# A minibinder against a tetratricopeptide repeat protein

The starting design was a 63-residue minibinder that laid two helices against a largely helical surface on a tetratricopeptide repeat protein from Burkholderiales.

Target sequence: MPTHWPAAQAGDHAGALRDAEALTRAHPTRSAGDWFNLGFLLEAAGRLADAEPAFRRALELDPKLDRAWYGLGLTLIRLHRFDDAVVALRRNTELQPMSPYGWYQLARVHMDRHEPDETLRIIRHLKGFEPKVAAQLERETGLQA

Starting binder: MLSKDLKIVLKIAKEELEEGFKSGNDFMIEMIISEFNSFIENLSKKDKKELAKEFKKIVKELS

Co-folded model of the target and the binder:
Amino acid sequence: MPTHWPAAQAGDHAGALRDAEALTRAHPTRSAGDWFNLGFLLEAAGRLADAEPAFRRALELDPKLDRAWYGLGLTLIRLHRFDDAVVALRRNTELQPMSPYGWYQLARVHMDRHEPDETLRIIRHLKGFEPKVAAQLERETGLQA
Amino acid sequence: MLSKDLKIVLKIAKEELEEGFKSGNDFMIEMIISEFNSFIENLSKKDKKELAKEFKKIVKELS
């Protein structure tokens, strides 16, 4: 993902994690945090199809787990499911409105959806509390808010 | 001391940090650090301490 995040691809890392479903099936007390950590590992290793359900299970247990919404958003971006990524990232920004990371990703996804007016609204918003991130987005997108 | 899965997380984080430092992209580096900190938050106190120590070492070596 050269435009958002240069993450490791599915190659040898995927084999090292083994069967993620087997790792989760036998654990009787998995918390939302445990499911989040599994999703994080799978997404980092490029096992995106396995990462998504792990994050969603975390969110079933704790719908206010902002980092799981963020991880789900990144997974969906890498799967090129931009409509679904917007939904996940909006939840993250609602839960963490003063954090720049969800806003940054949401602004980028709106560009992937050919929605530069939405990206401009986010850039203007960020200028109020994260002006360096707003400037970064202006440089990356070519937009001026 | 660290499990195989935790060593993989460190390796991937290091690869991402290498790209961030090569490109001079400070925000990318900040995002990688924030994401790593989110991961370790739910680990045991021992694993969190160990992983945080190793991660700081990596950041220092690359910066």

On the binder's first helix, I8, V9 and I12 met a mostly nonpolar patch that included target H13, A16, L41 and A44. On the second, F27 and M31 rested against target Y101 and Y104, E35 hydrogen-bonded to target Y70, F39 sat by target F40, and N42 reached the backbone of target G33.

All structures and effects described here were computed, not measured in experiments. Each mutant carried one substitution and was compared with the baseline, the best design up to that point.

## The middle of the second helix

It seemed that E35→S, placed in the starting design, was unfavorable to predicted binding. The glutamate had both leaned on target Y70 and hydrogen-bonded to it, whereas serine only grazed Y70 and nearby F40. Serine can form hydrogen bonds too, but it was probably too short to make this one.

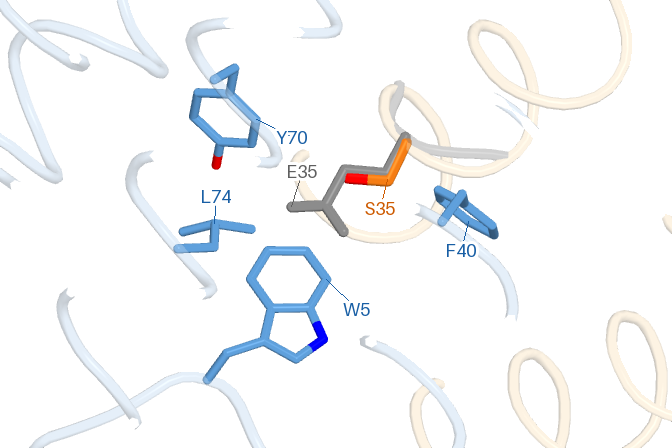
Binder E35→S beside target F40, Y70 and L74, with the old side chain in gray, the new one in orange and target residues in blue. Here and below, any dashes link polar atoms that lie close in one sampled model; the text goes by what most predictions agree on, which may be fewer bonds.

Here's what F39→T did to the binder: it sharply lowered predicted affinity. The phenylalanine had covered target N37, F40 and L41, while threonine reached only L41. The binder shifted, gaining contacts on its first helix but losing packing against target R67 and G33. A small, branched side chain apparently could not fill in for the broad ring.

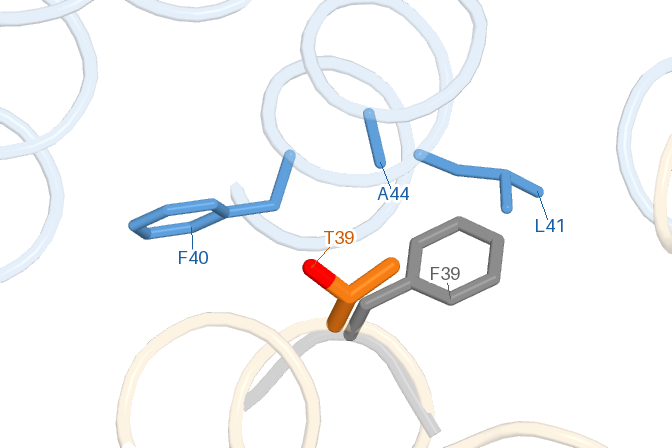
Binder F39→T near target F40, L41 and A44, with the old binder laid onto the new pose.

The status of S34→A was predicted affinity about level with the baseline. Serine and alanine both rested against target Y101, which suggested that the hydroxyl added little. The substitution was not carried forward.

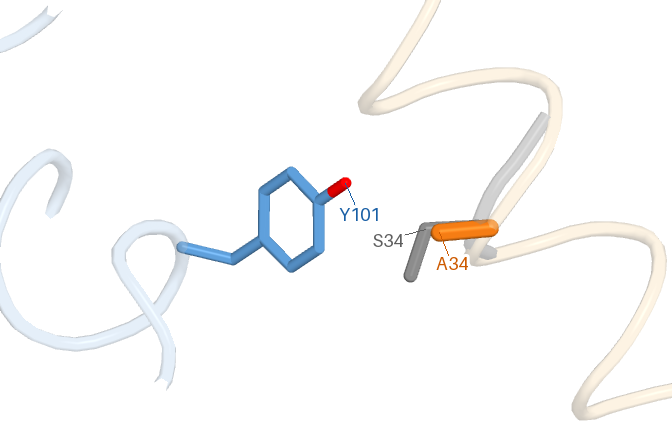
Binder S34→A next to target Y101.

## Around target W5 and the tyrosines

I12→L appeared strongly unfavorable to modelled binding. Isoleucine had touched target A8, H13 and A44, and leucine kept only A44. The two are equal in size and similarly greasy but branch at different carbons, so shape was the likely issue.

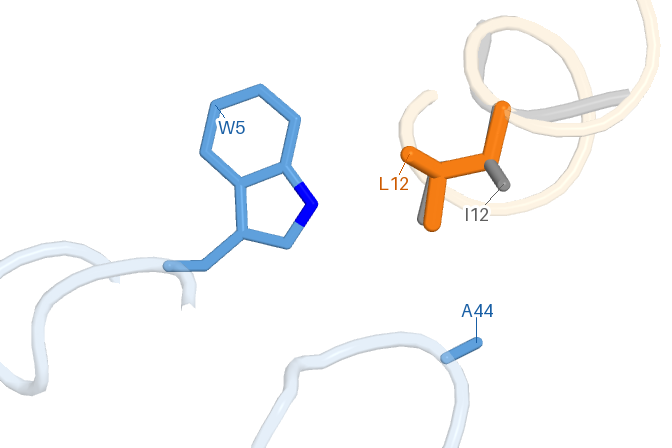
Binder I12→L near target W5 and A44, with the old binder superimposed on the new pose.

Here's what E35→R did: it left predicted affinity about the same, despite reversing the charge. Arginine gave up the hydrogen bond to target Y70, but lay along target F40, Y70 and L74 and formed a salt bridge with target E43. Those gains may have offset the loss. The baseline kept its glutamate.

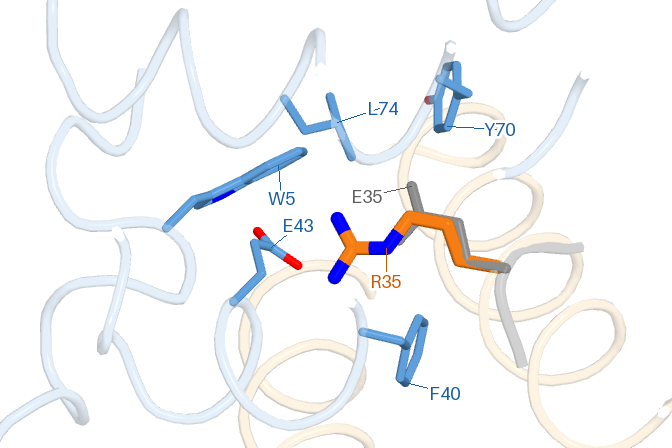
Binder E35→R among target F40, E43, Y70 and L74.

For M31→L, computed affinity fell far below the baseline. Methionine had spanned target Y101 and Y104, while leucine reached only Y101, and binder F27 also lost contact with target P100. A flexible, unbranched chain probably suited this pair of rings better than a shorter, forked one.

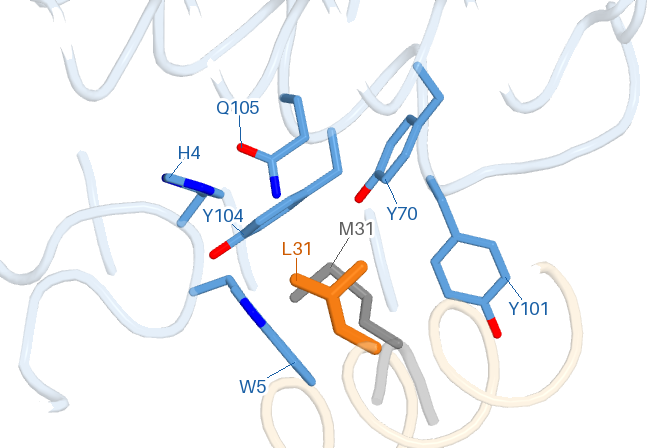
Binder M31→L with target Y101, Y104 and their neighbors.

It seemed that E16→K, placed in the baseline, was favorable to predicted binding. The glutamate had rested on target W5, whereas lysine merely brushed target E43, so packing did not explain the gain. Replacing a negative charge with a positive one near that acidic residue may have helped. This mutant became the baseline.

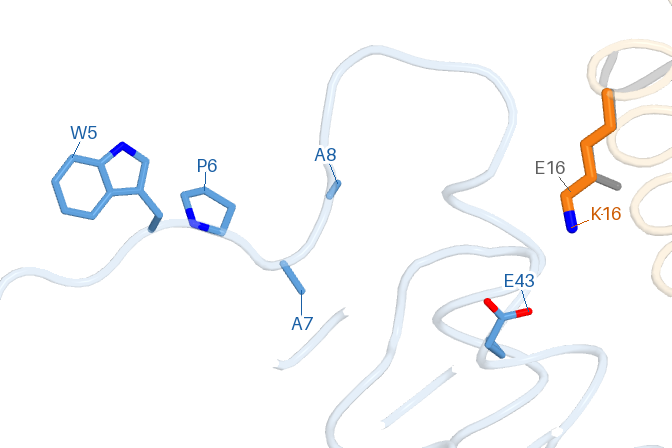
Binder E16→K near target W5 and E43.

## The first helix and the alanine-rich patch

Here's what I8→F did to the binder: it raised predicted affinity. In the current baseline, isoleucine touched only target A16, but phenylalanine extended across target H13, A16, A44 and A45. Alanines leave room for a large neighbor, and covering them with a ring plausibly outweighed the contact lost between binder I12 and target H13. F8 joined K16 in the baseline.

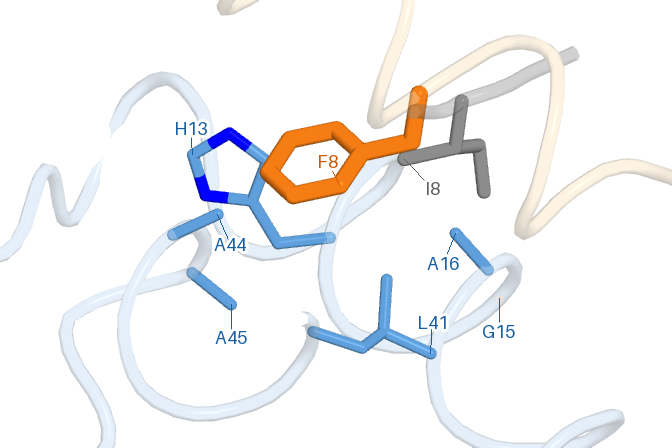
Binder I8→F among target H13, A16, A44 and A45.

With V9→M, modelled affinity was diminished versus the new baseline. Valine had only skimmed target F40 and L41, while methionine settled against both and against A44. Binder I12 and E35 also picked up packing on target W5 and F40, respectively. These added contacts left the decline unexplained, and valine stayed.

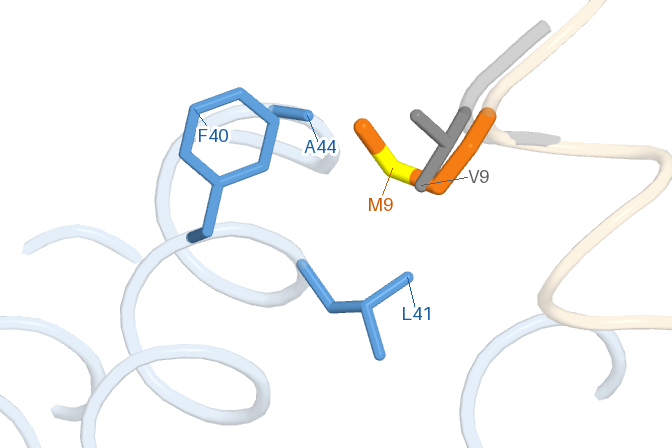
Binder V9→M beside target F40, L41 and A44.

M1→G appeared inconsequential for predicted binding. This position lay in the loop ahead of the binder's first helix, where neither methionine nor glycine made lasting contact with the target. The baseline was unchanged.

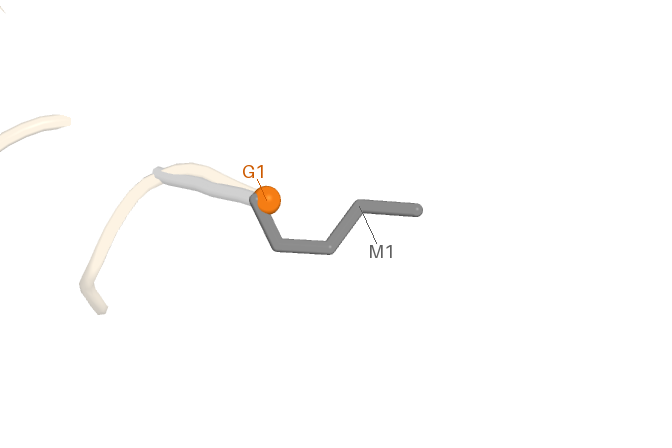
Binder M1→G, with no target residue close enough to be drawn.

## From target Y101 to target G33

Here's what S34→F did: it kept computed affinity roughly unchanged. The ring preserved serine's contact with target Y101 and added one with target Y70, to no clear benefit. Together with the alanine mutant, this suggested a position tolerant of very different sizes. Serine remained.

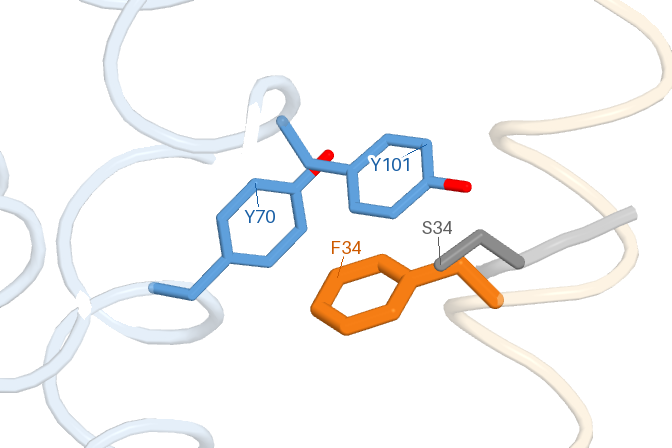
Binder S34→F beside target Y70 and Y101.

The status of N42→K was a large loss of predicted affinity. In the baseline, this second-helix asparagine hydrogen-bonded to target D34 and the backbone of target G33. Lysine still touched G33, but made neither bond and brought a positive charge close to target R67. Binder S38 and E41 also lost their packing on target F36 and R67, respectively. Both the missing bonds and the repulsion probably contributed.

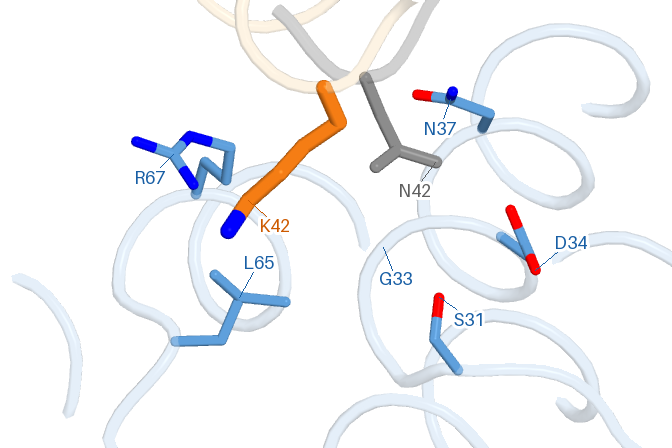
Binder N42→K near target G33, D34, N37 and R67.

## The surfaces around target D19 and F40

It seemed that K4→M, near the start of the first helix, was unfavorable to modelled binding. Lysine had lightly touched target A16 and D19. Methionine grazed only D19, and binder F8 lost its contact with target H13. Even without a salt bridge, the positive charge may have been useful beside the acidic D19.

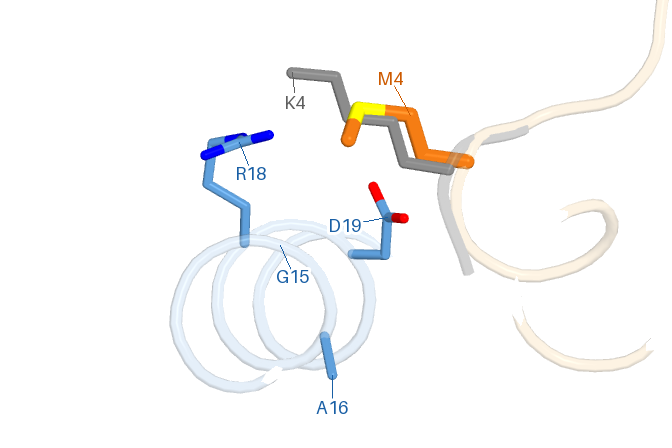
Binder K4→M near target A16, R18 and D19.

Here's what F39→L did to the binder: it greatly lowered expected affinity. Leucine contacted target N37 and F40, just as phenylalanine did in the baseline. Over on the first helix, however, binder D5 lost its packing on target L41 and binder F8 came away from target A44, although binder K4 gained a salt bridge with target D19. As with threonine, the effects spread, suggesting that the full ring helped seat both helices.

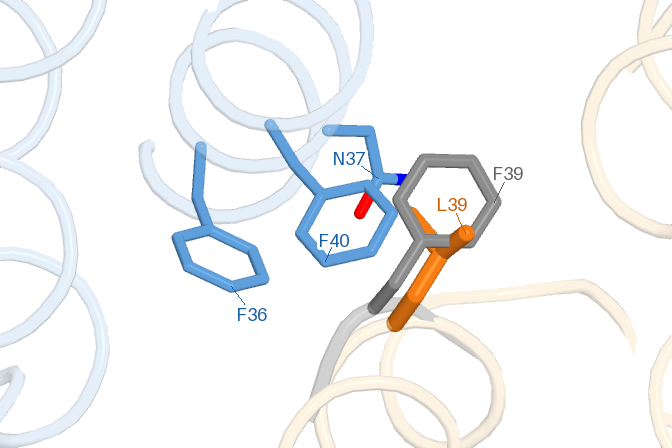
Binder F39→L beside target F36, N37 and F40.

For D5→S, predicted affinity dropped below the baseline. This first-helix aspartate had nestled against target A16, D19 and L41 and hydrogen-bonded to the backbone of target L17 and A20. Serine made only glancing contacts. The bonds and packing were apparently worth more than any relief from removing a negative charge near target D19.

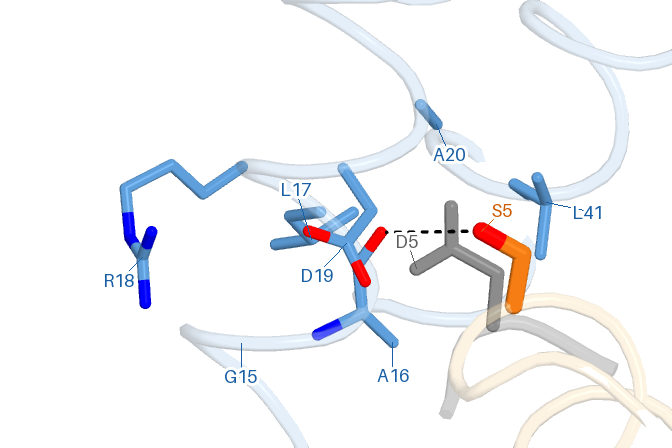
Binder D5→S among target A16, L17, D19, A20 and L41.

K4→R seemed to make little difference to computed binding. Arginine brushed target A16 and D19 as lysine had, along with G15. Set beside the methionine result, this supported the idea that charge mattered more here than shape. The baseline retained lysine.

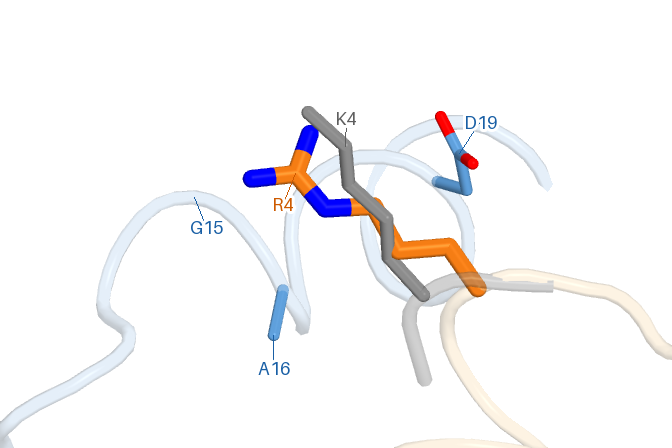
Binder K4→R near target G15, A16 and D19.

Here's what E35→L did: it cut predicted affinity steeply. Leucine lay against target F40 and Y70 but could not hydrogen-bond to the tyrosine. Binder E41 lost contact with target R67, while binder V9 gained packing on target F40 and binder N42 gained a hydrogen bond to target N37. Given the serine and arginine results, this site appeared to need both length and a polar tip.

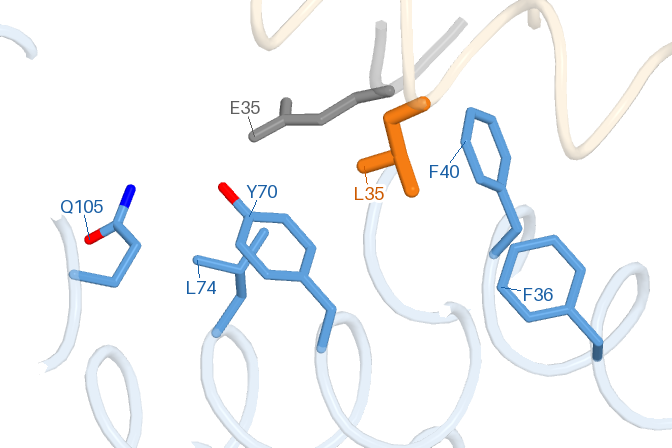
Binder E35→L among target F40, Y70, L74 and Q105.

## The whole interface

The best design overall carried E16→K and I8→F. Its predicted binding was far better than that of the starting design, and its interface was modelled with confidence.

Final binder: MLSKDLKFVLKIAKEKLEEGFKSGNDFMIEMIISEFNSFIENLSKKDKKELAKEFKKIVKELS

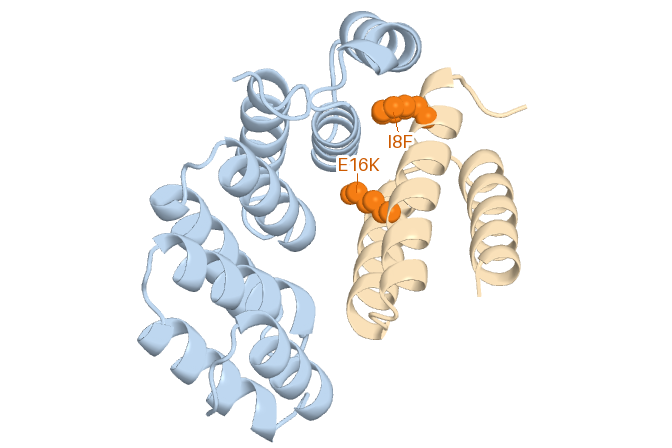
The final complex, with the target in pale blue, the binder in pale orange and the side chains changed by I8→F and E16→K as orange spheres.

On the binder's first helix, the predictions favored an aromatic ring at position 8 to cover target H13 and the nearby alanines, and aspartate at 5 to bond with the target backbone. Positive charge was preferred at 4 and 16, perhaps because target D19 and E43 lay nearby. Isoleucine did much better than leucine at 12, though that comparison preceded the arrival of F8.

On the second helix, they favored methionine at 31 against target Y101 and Y104, alongside binder F27, which was never varied. Position 35 called for a long side chain with a charged tip near target Y70, position 39 for phenylalanine against target N37 and F40, and position 42 for asparagine bonding to target G33 and D34. Binder positions 1 and 34 tolerated the substitutions tried.

The predictions argued against giving up a hydrogen bond without a polar interaction in return, placing lysine beside target R67, and treating leucine as a stand-in for any hydrophobic residue. Extra contact alone, as at binder positions 9 and 34, was no guarantee of a better design.